# Editing an antibody Fv against a Caulobacteraceae helix-turn-helix protein

The target is a putative DNA-binding, helix-turn-helix domain containing protein from Caulobacteraceae: MLTPEAQRAGRGLLSWGVRELAAHAGVAWTTVSQFENGRPMRESTAAKIVAAFEANGVELISGDDRTGAVLTYARRRG

The starting Fv, with heavy (H:) and light (L:) chains each numbered sequentially, is: VH: QVQLQESGPELVKPGASVKISCKASGYTFTIDNMSWVKQSNGKSLEWIGIILPRSGRTNYNQKFKGKATLTVDQASSTAYMQLNSLTSEDSAVYYCVRLEVRPTYPYYWGQGTTLTVSS VL: DIVLTQSPSSIYASLGERVTLTCKASQDIFPLLNWFQQKPGKSPKTLIYRADKLADGVPSRFSGGGSGQDYSLTISSLEFEDIGIYYCLQNVATTLTFGGGTRLEIK

All structures and outcomes here are computed predictions, with no experimental confirmation.

## Round 1: H:Arg102 to Tyr, L:Thr94 to Gln

H:Arg102, in CDR-H3, rests against target Leu14 and Leu71, while L:Thr94, in CDR-L3, grazes target His24 and Ala55. All told, the variant is predicted to bind more strongly, and both edits are carried forward. H:Tyr102 lies against Leu71 and Tyr73, and L:Gln94 against Ala55. An aromatic ring plausibly suits this hydrophobic patch better than a charge, though either edit could supply the gain.

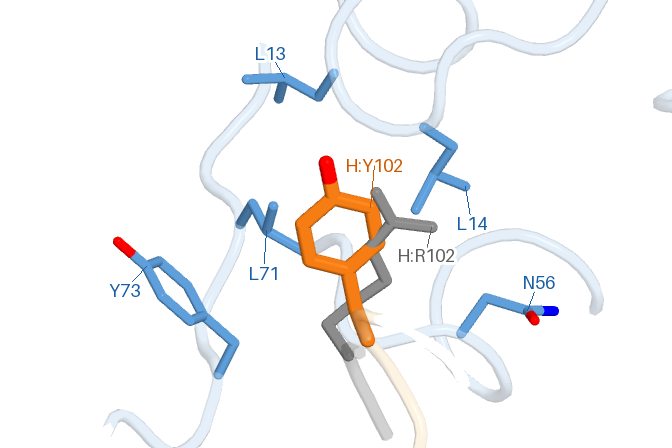
H:Arg102 to Tyr near target Leu14, Leu71 and Tyr73, with the old side chain gray, the new one orange and the target blue. Only one of the repeated predictions is pictured each time, with dashes for its possible hydrogen bonds; some don't hold up in repeat predictions, and the text doesn't count them.

## Round 2: H:Tyr27 to Gln, H:Tyr102 to Val

H:Tyr27, in CDR-H1, has no stable contact, and H:Tyr102 covers target Leu71 and Tyr73. The pair seems inconsequential for predicted binding and is set aside. Valine keeps both partners, and H:Gln27 brushes target Arg76. The pose shifts, taking H:Ile31 off target Tyr73 and Ala74 while H:Phe29 reaches Ala74, so new contacts may offset lost ones.

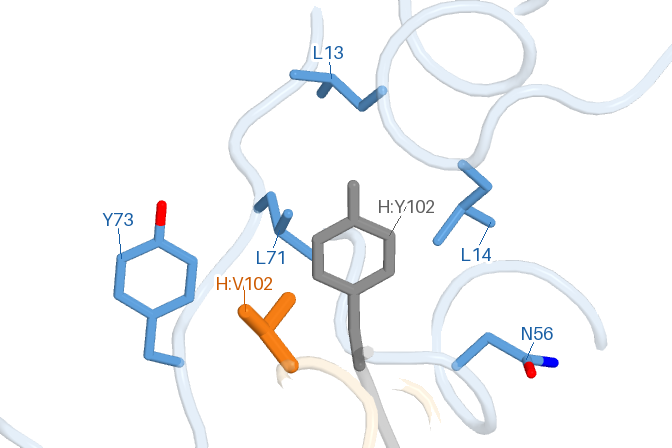
H:Tyr102 to Val near target Leu71 and Tyr73.

## Round 3: L:Asp56 to Thr, L:Gln94 to Glu

L:Asp56, in CDR-L2, makes no lasting contact, and L:Gln94 sits against target Ala55. Between this variant and the best design so far, neither is the better predicted binder. Glutamate, shaped much like glutamine, keeps the Ala55 contact. Hydrogen bonds appear elsewhere, to target Ala51 and His24, without evident benefit.

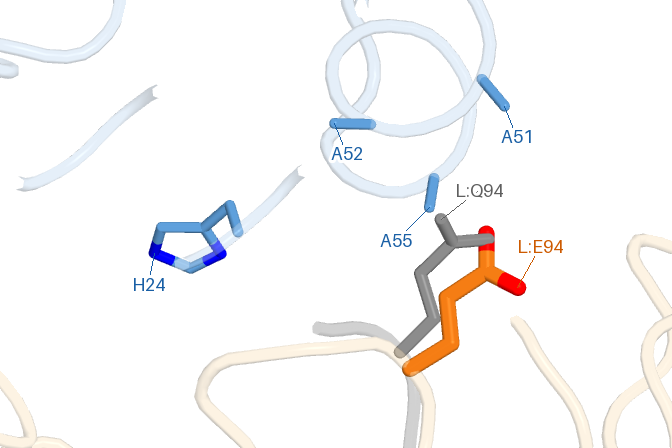
L:Gln94 to Glu near target His24 and Ala55.

## Round 4: H:Tyr105 to Leu, L:Val92 to Ala

H:Tyr105, in CDR-H3, has no steady partner, whereas L:Val92, in CDR-L3, nestles against target Ala23 and His24. The binder bearing these edits greatly underperforms the best design so far in prediction. No reliable pose emerges. Trimming valine may remove useful packing against the target helix, but the edits cannot be separated.

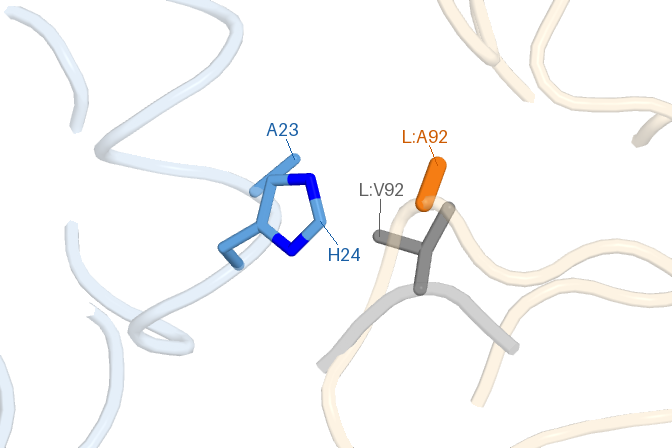
L:Val92 to Ala near target Ala23 and His24.

## Round 5: H:Arg57 to Ser, H:Arg98 to Lys, H:Tyr102 to Gln

H:Arg57, in CDR-H2, forms a salt bridge with target Glu54. H:Arg98, in CDR-H3, lies near the like charge of target Arg76, and H:Tyr102 covers Leu71 and Tyr73. Overall, the variant is predicted to bind more weakly. Its pose is uncertain, but serine cannot form the salt bridge and glutamine offers little hydrophobic surface, so either could contribute.

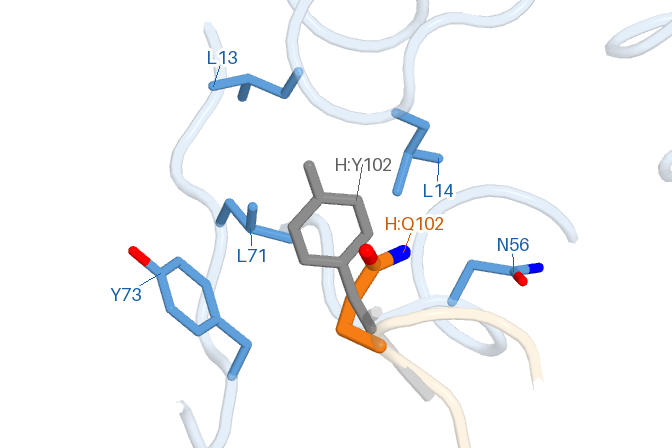
H:Tyr102 to Gln near target Leu71 and Tyr73.

## Round 6: H:Arg98 to Lys, H:Tyr102 to Arg

H:Arg98 neighbors target Arg76, and H:Tyr102 leans on target Leu71 and Tyr73. Placed in the best design so far, these edits appear strongly unfavorable to predicted binding. The complex cannot be modelled with confidence. Returning a charge to the hydrophobic patch is a plausible cause, although H:Lys98 is common to this loss and the previous one.

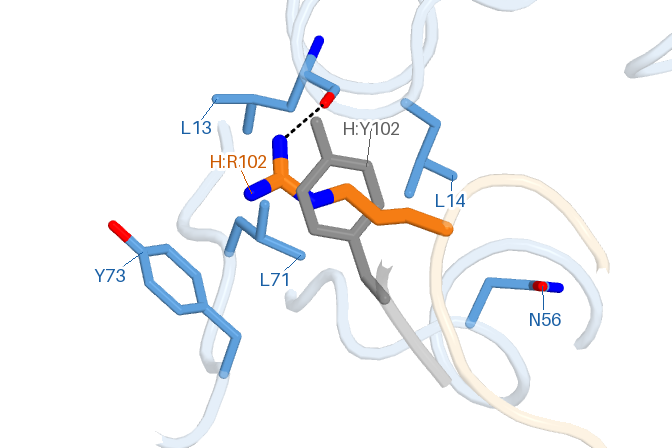
H:Tyr102 to Arg near target Leu71 and Tyr73.

## Round 7: H:Leu52 to Met, H:Arg54 to Tyr

In CDR-H2, H:Leu52 touches target Glu54 and Ala55, while H:Arg54 has no consistent contact. Of the two designs, the better predicted binder is the best design so far. Methionine keeps both contacts and H:Tyr54 finds none, so the contacts do not explain the decline.

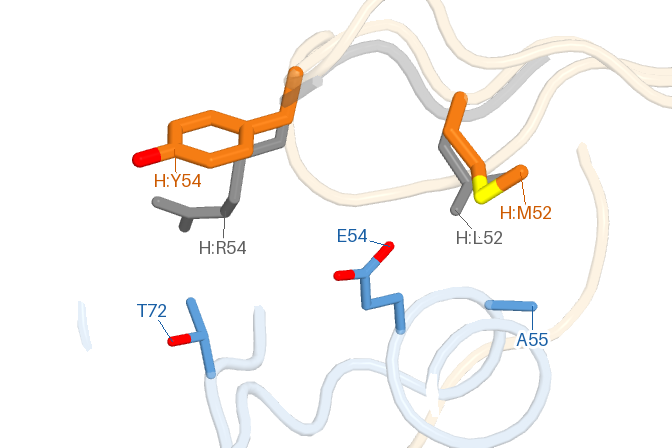
H:Leu52 to Met and H:Arg54 to Tyr near target Glu54, Ala55 and Thr72.

## Round 8: H:Arg98 to Asp, H:Val101 to Phe, H:Tyr105 to Arg

Within CDR-H3, H:Arg98 is near target Arg76, H:Val101 rests on target Asn56, and H:Tyr105 has no regular partner. The variant is predicted to perform like the best design so far and is not kept. H:Phe101 still meets Asn56, while the other new residues engage nothing steadily. The like-charge pairing disappears, but a shifted pose takes H:Ile31 and H:Tyr102 off target Tyr73, perhaps cancelling any benefit.

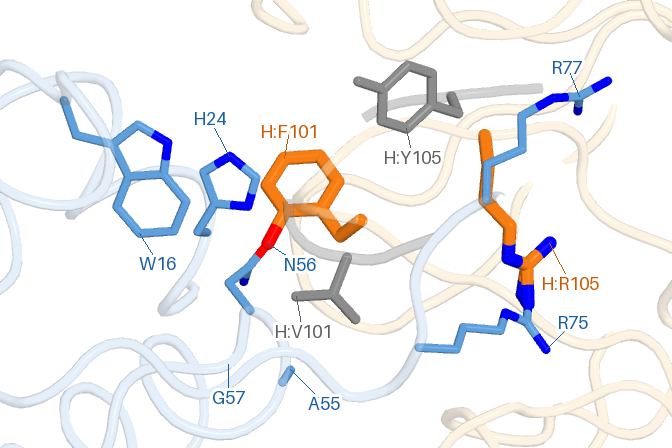
H:Val101 to Phe and H:Tyr105 to Arg near target Asn56, Arg75 and Arg77.

## Round 9: H:Arg54 to Leu, H:Tyr102 to Gly, L:Val92 to Phe

H:Arg54 lacks a stable contact, H:Tyr102 covers target Leu71 and Tyr73, and L:Val92 meets target Ala23 and His24. Taken together, the edits make predicted binding far weaker. No dependable pose is found. Glycine removes the ring and loosens the loop, while phenylalanine may crowd the valine's site; neither explanation is tested alone.

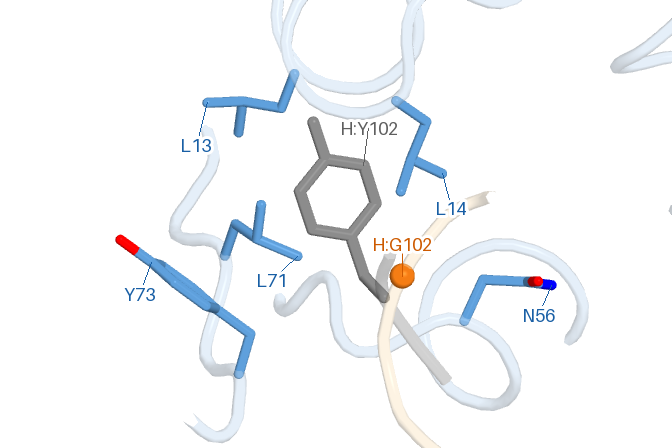
H:Tyr102 to Gly, laid onto the earlier design's pose, near target Leu71 and Tyr73.

## Round 10: H:Tyr105 to Arg, L:Thr95 to Pro

Neither H:Tyr105 nor L:Thr95, in CDR-L3, holds a steady contact. These edits seem favorable to predicted binding, and both are carried forward. H:Arg105 approaches target Arg76, a like-charge pairing that does not explain the gain. L:Pro95 has no partner, but L:Val92 gains a backbone hydrogen bond with target His24 as L:Gln94 leaves Ala55. Proline may help by shaping the loop, although that bond brought no gain in round 3.

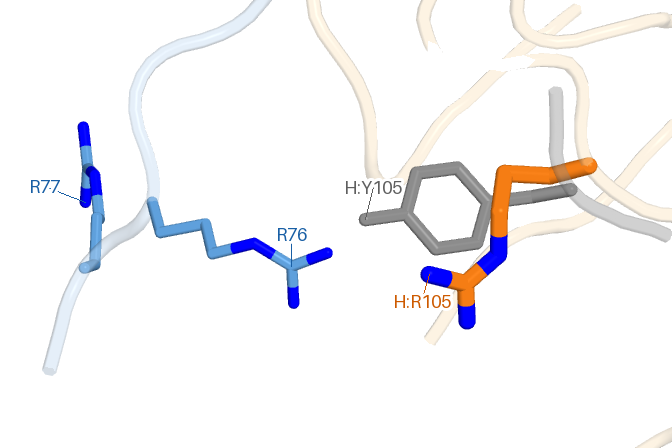
H:Tyr105 to Arg near target Arg76 and Arg77.

## Round 11: H:Tyr102 to Phe, H:Arg105 to Tyr

H:Tyr102 now touches target Leu14 as well as Leu71 and Tyr73, and H:Arg105 is near target Arg76. In this comparison, the stronger predicted binder is the best design so far. Phenylalanine keeps Leu71 and Tyr73 but misses Leu14, and H:Tyr105 has no firm contact. The loss could reflect the missing hydroxyl, the missing arginine, or both.

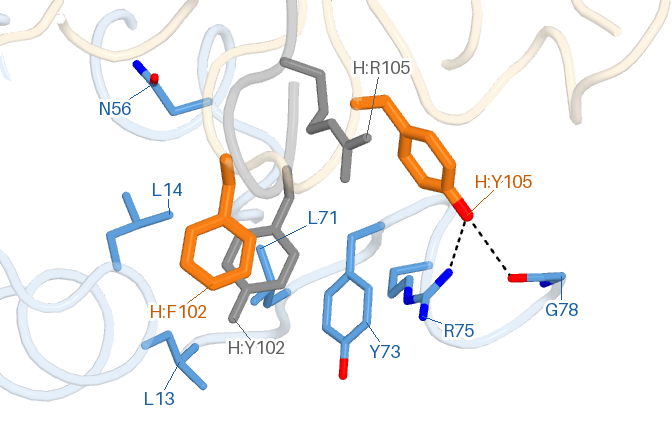
H:Tyr102 to Phe and H:Arg105 to Tyr near target Leu14, Leu71, Tyr73 and Arg75.

## Round 12: H:Thr104 to Asn, L:Leu32 to Trp

H:Thr104, in CDR-H3, has no persistent contact, and L:Leu32, in CDR-L1, only skims target Glu20 and His24. The binder bearing both edits is predicted to match the best design so far, which stays unchanged. H:Asn104 finds no partner. L:Trp32 stacks up against His24 and hydrogen-bonds to it and Glu20, yet these added contacts yield no net gain.

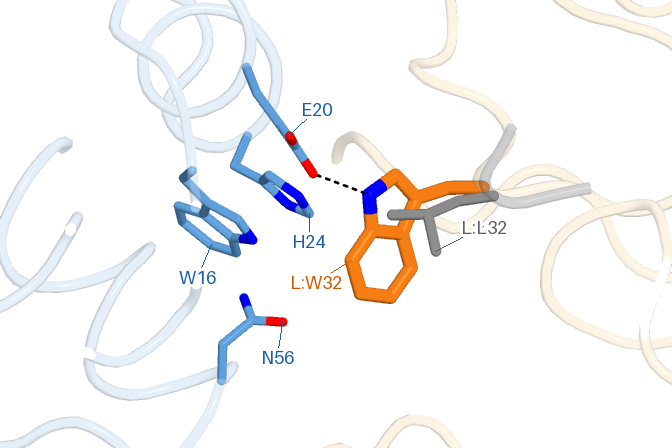
L:Leu32 to Trp near target Trp16, Glu20 and His24.

## Round 13: H:Arg105 to Ser, L:Asn91 to Asp

H:Arg105 lies close to target Arg76, and L:Asn91, in CDR-L3, grazes target His24. On balance, the variant is expected to bind more weakly. Serine ends the like-charge pairing and aspartate still grazes His24, so the contacts give no clear reason. As in round 11, losing H:Arg105 accompanies a decline, but not in isolation.

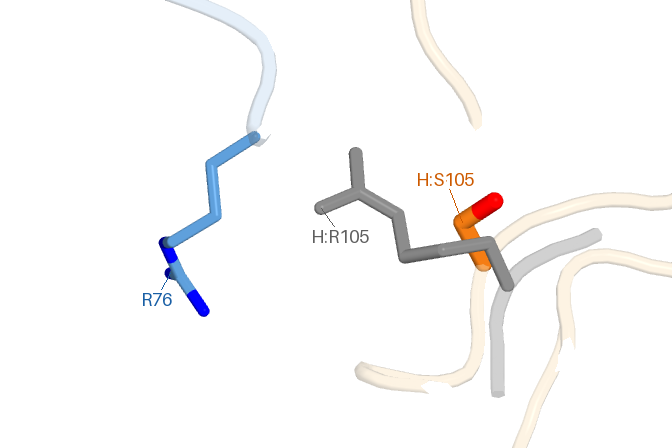
H:Arg105 to Ser near target Arg76.

## Round 14: H:Thr104 to Asn, H:Pro106 to Gly

Neither of these CDR-H3 residues holds onto the target. The edits appear to make no difference to predicted binding and are left out. The replacements also lack steady contacts, which probably explains the tolerance.

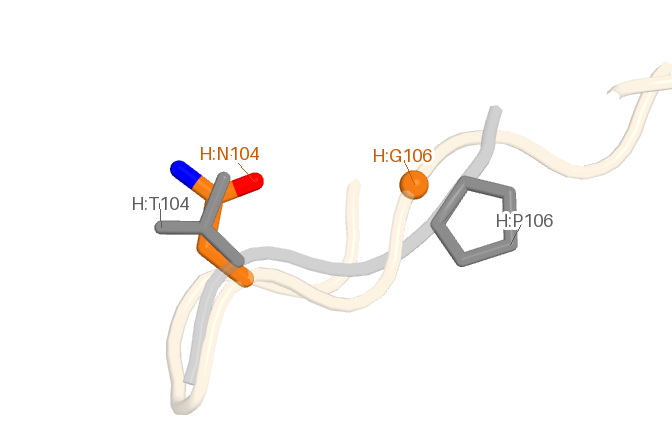
H:Thr104 to Asn and H:Pro106 to Gly, with no target residue close enough to draw.

## Round 15: H:Tyr107 to Phe, L:Pro31 to Asn, L:Leu32 to Trp

H:Tyr107, in CDR-H3, and L:Pro31, in CDR-L1, have no stable contacts, while L:Leu32 brushes target Glu20 and His24. Of the two designs, the better predicted binder is the variant, and all three edits are carried forward. Only L:Trp32 engages the target, again lying against His24 and hydrogen-bonding to it and Glu20. Its broad ring and NH group suit this polar helix surface, but round 12 showed no gain, so the accompanying edits may matter, perhaps through loop shape.

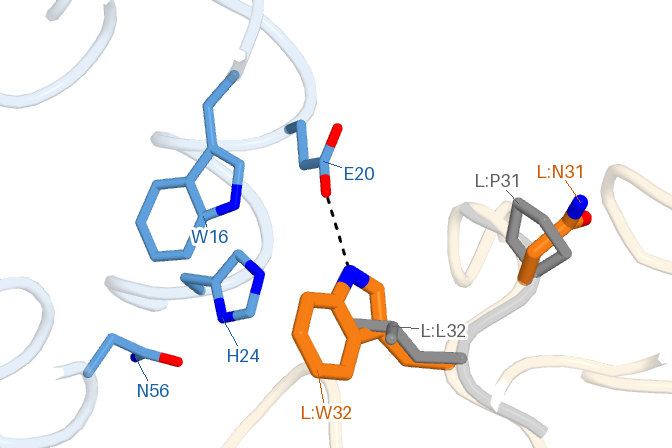
L:Leu32 to Trp and L:Pro31 to Asn near target Trp16, Glu20 and His24.

## Round 16: H:Thr104 to Asn, L:Lys53 to Asn

Neither H:Thr104 nor L:Lys53, in CDR-L2, touches the target consistently. The variant performs like the best design so far in prediction and is not adopted. Neither asparagine gains a partner, suggesting that both positions lie outside the working interface.

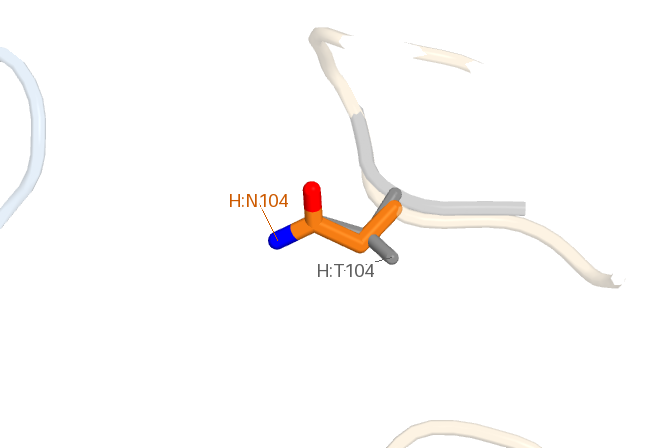
H:Thr104 to Asn, with no target residue close enough to draw.

## What this target wants from a binder

The best design overall combines the edits of rounds 1, 10 and 15: VH: QVQLQESGPELVKPGASVKISCKASGYTFTIDNMSWVKQSNGKSLEWIGIILPRSGRTNYNQKFKGKATLTVDQASSTAYMQLNSLTSEDSAVYYCVRLEVYPTRPFYWGQGTTLTVSS VL: DIVLTQSPSSIYASLGERVTLTCKASQDIFNWLNWFQQKPGKSPKTLIYRADKLADGVPSRFSGGGSGQDYSLTISSLEFEDIGIYYCLQNVAQPLTFGGGTRLEIK

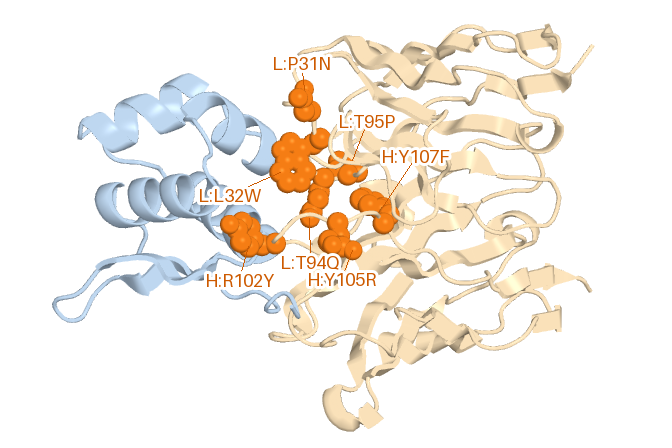
The final complex, with the target pale blue, the binder pale orange and side chains that differ from the start as orange spheres.

This design is predicted to bind far better than the starting one, with moderate confidence in its interface. Because edits came in groups, individual preferences remain inferences.

The predictions favor hydrophobic cover for target Leu71 through Ala74, supplied by H:Tyr102 and H:Ile31. Around target Glu54 to Asn56, they favor keeping the positive H:Arg57 for its salt bridge, H:Asn33 for its hydrogen bond to the Ala55 backbone, and the nonpolar H:Leu52 and H:Val101 for packing. Along the surface from target Arg19 to His24, they favor aromatic L:Phe30, hydrogen-bonding L:Trp32 and compact L:Val92. H:Arg105 and L:Pro95 are worth retaining, although their roles are unclear.

The predictions argue against arginine, glutamine or glycine at H:102, against shrinking or enlarging L:Val92, and against giving up H:Arg57. Edits at H:104 appear to offer little, and an added contact or a removed like charge does not by itself ensure better predicted binding.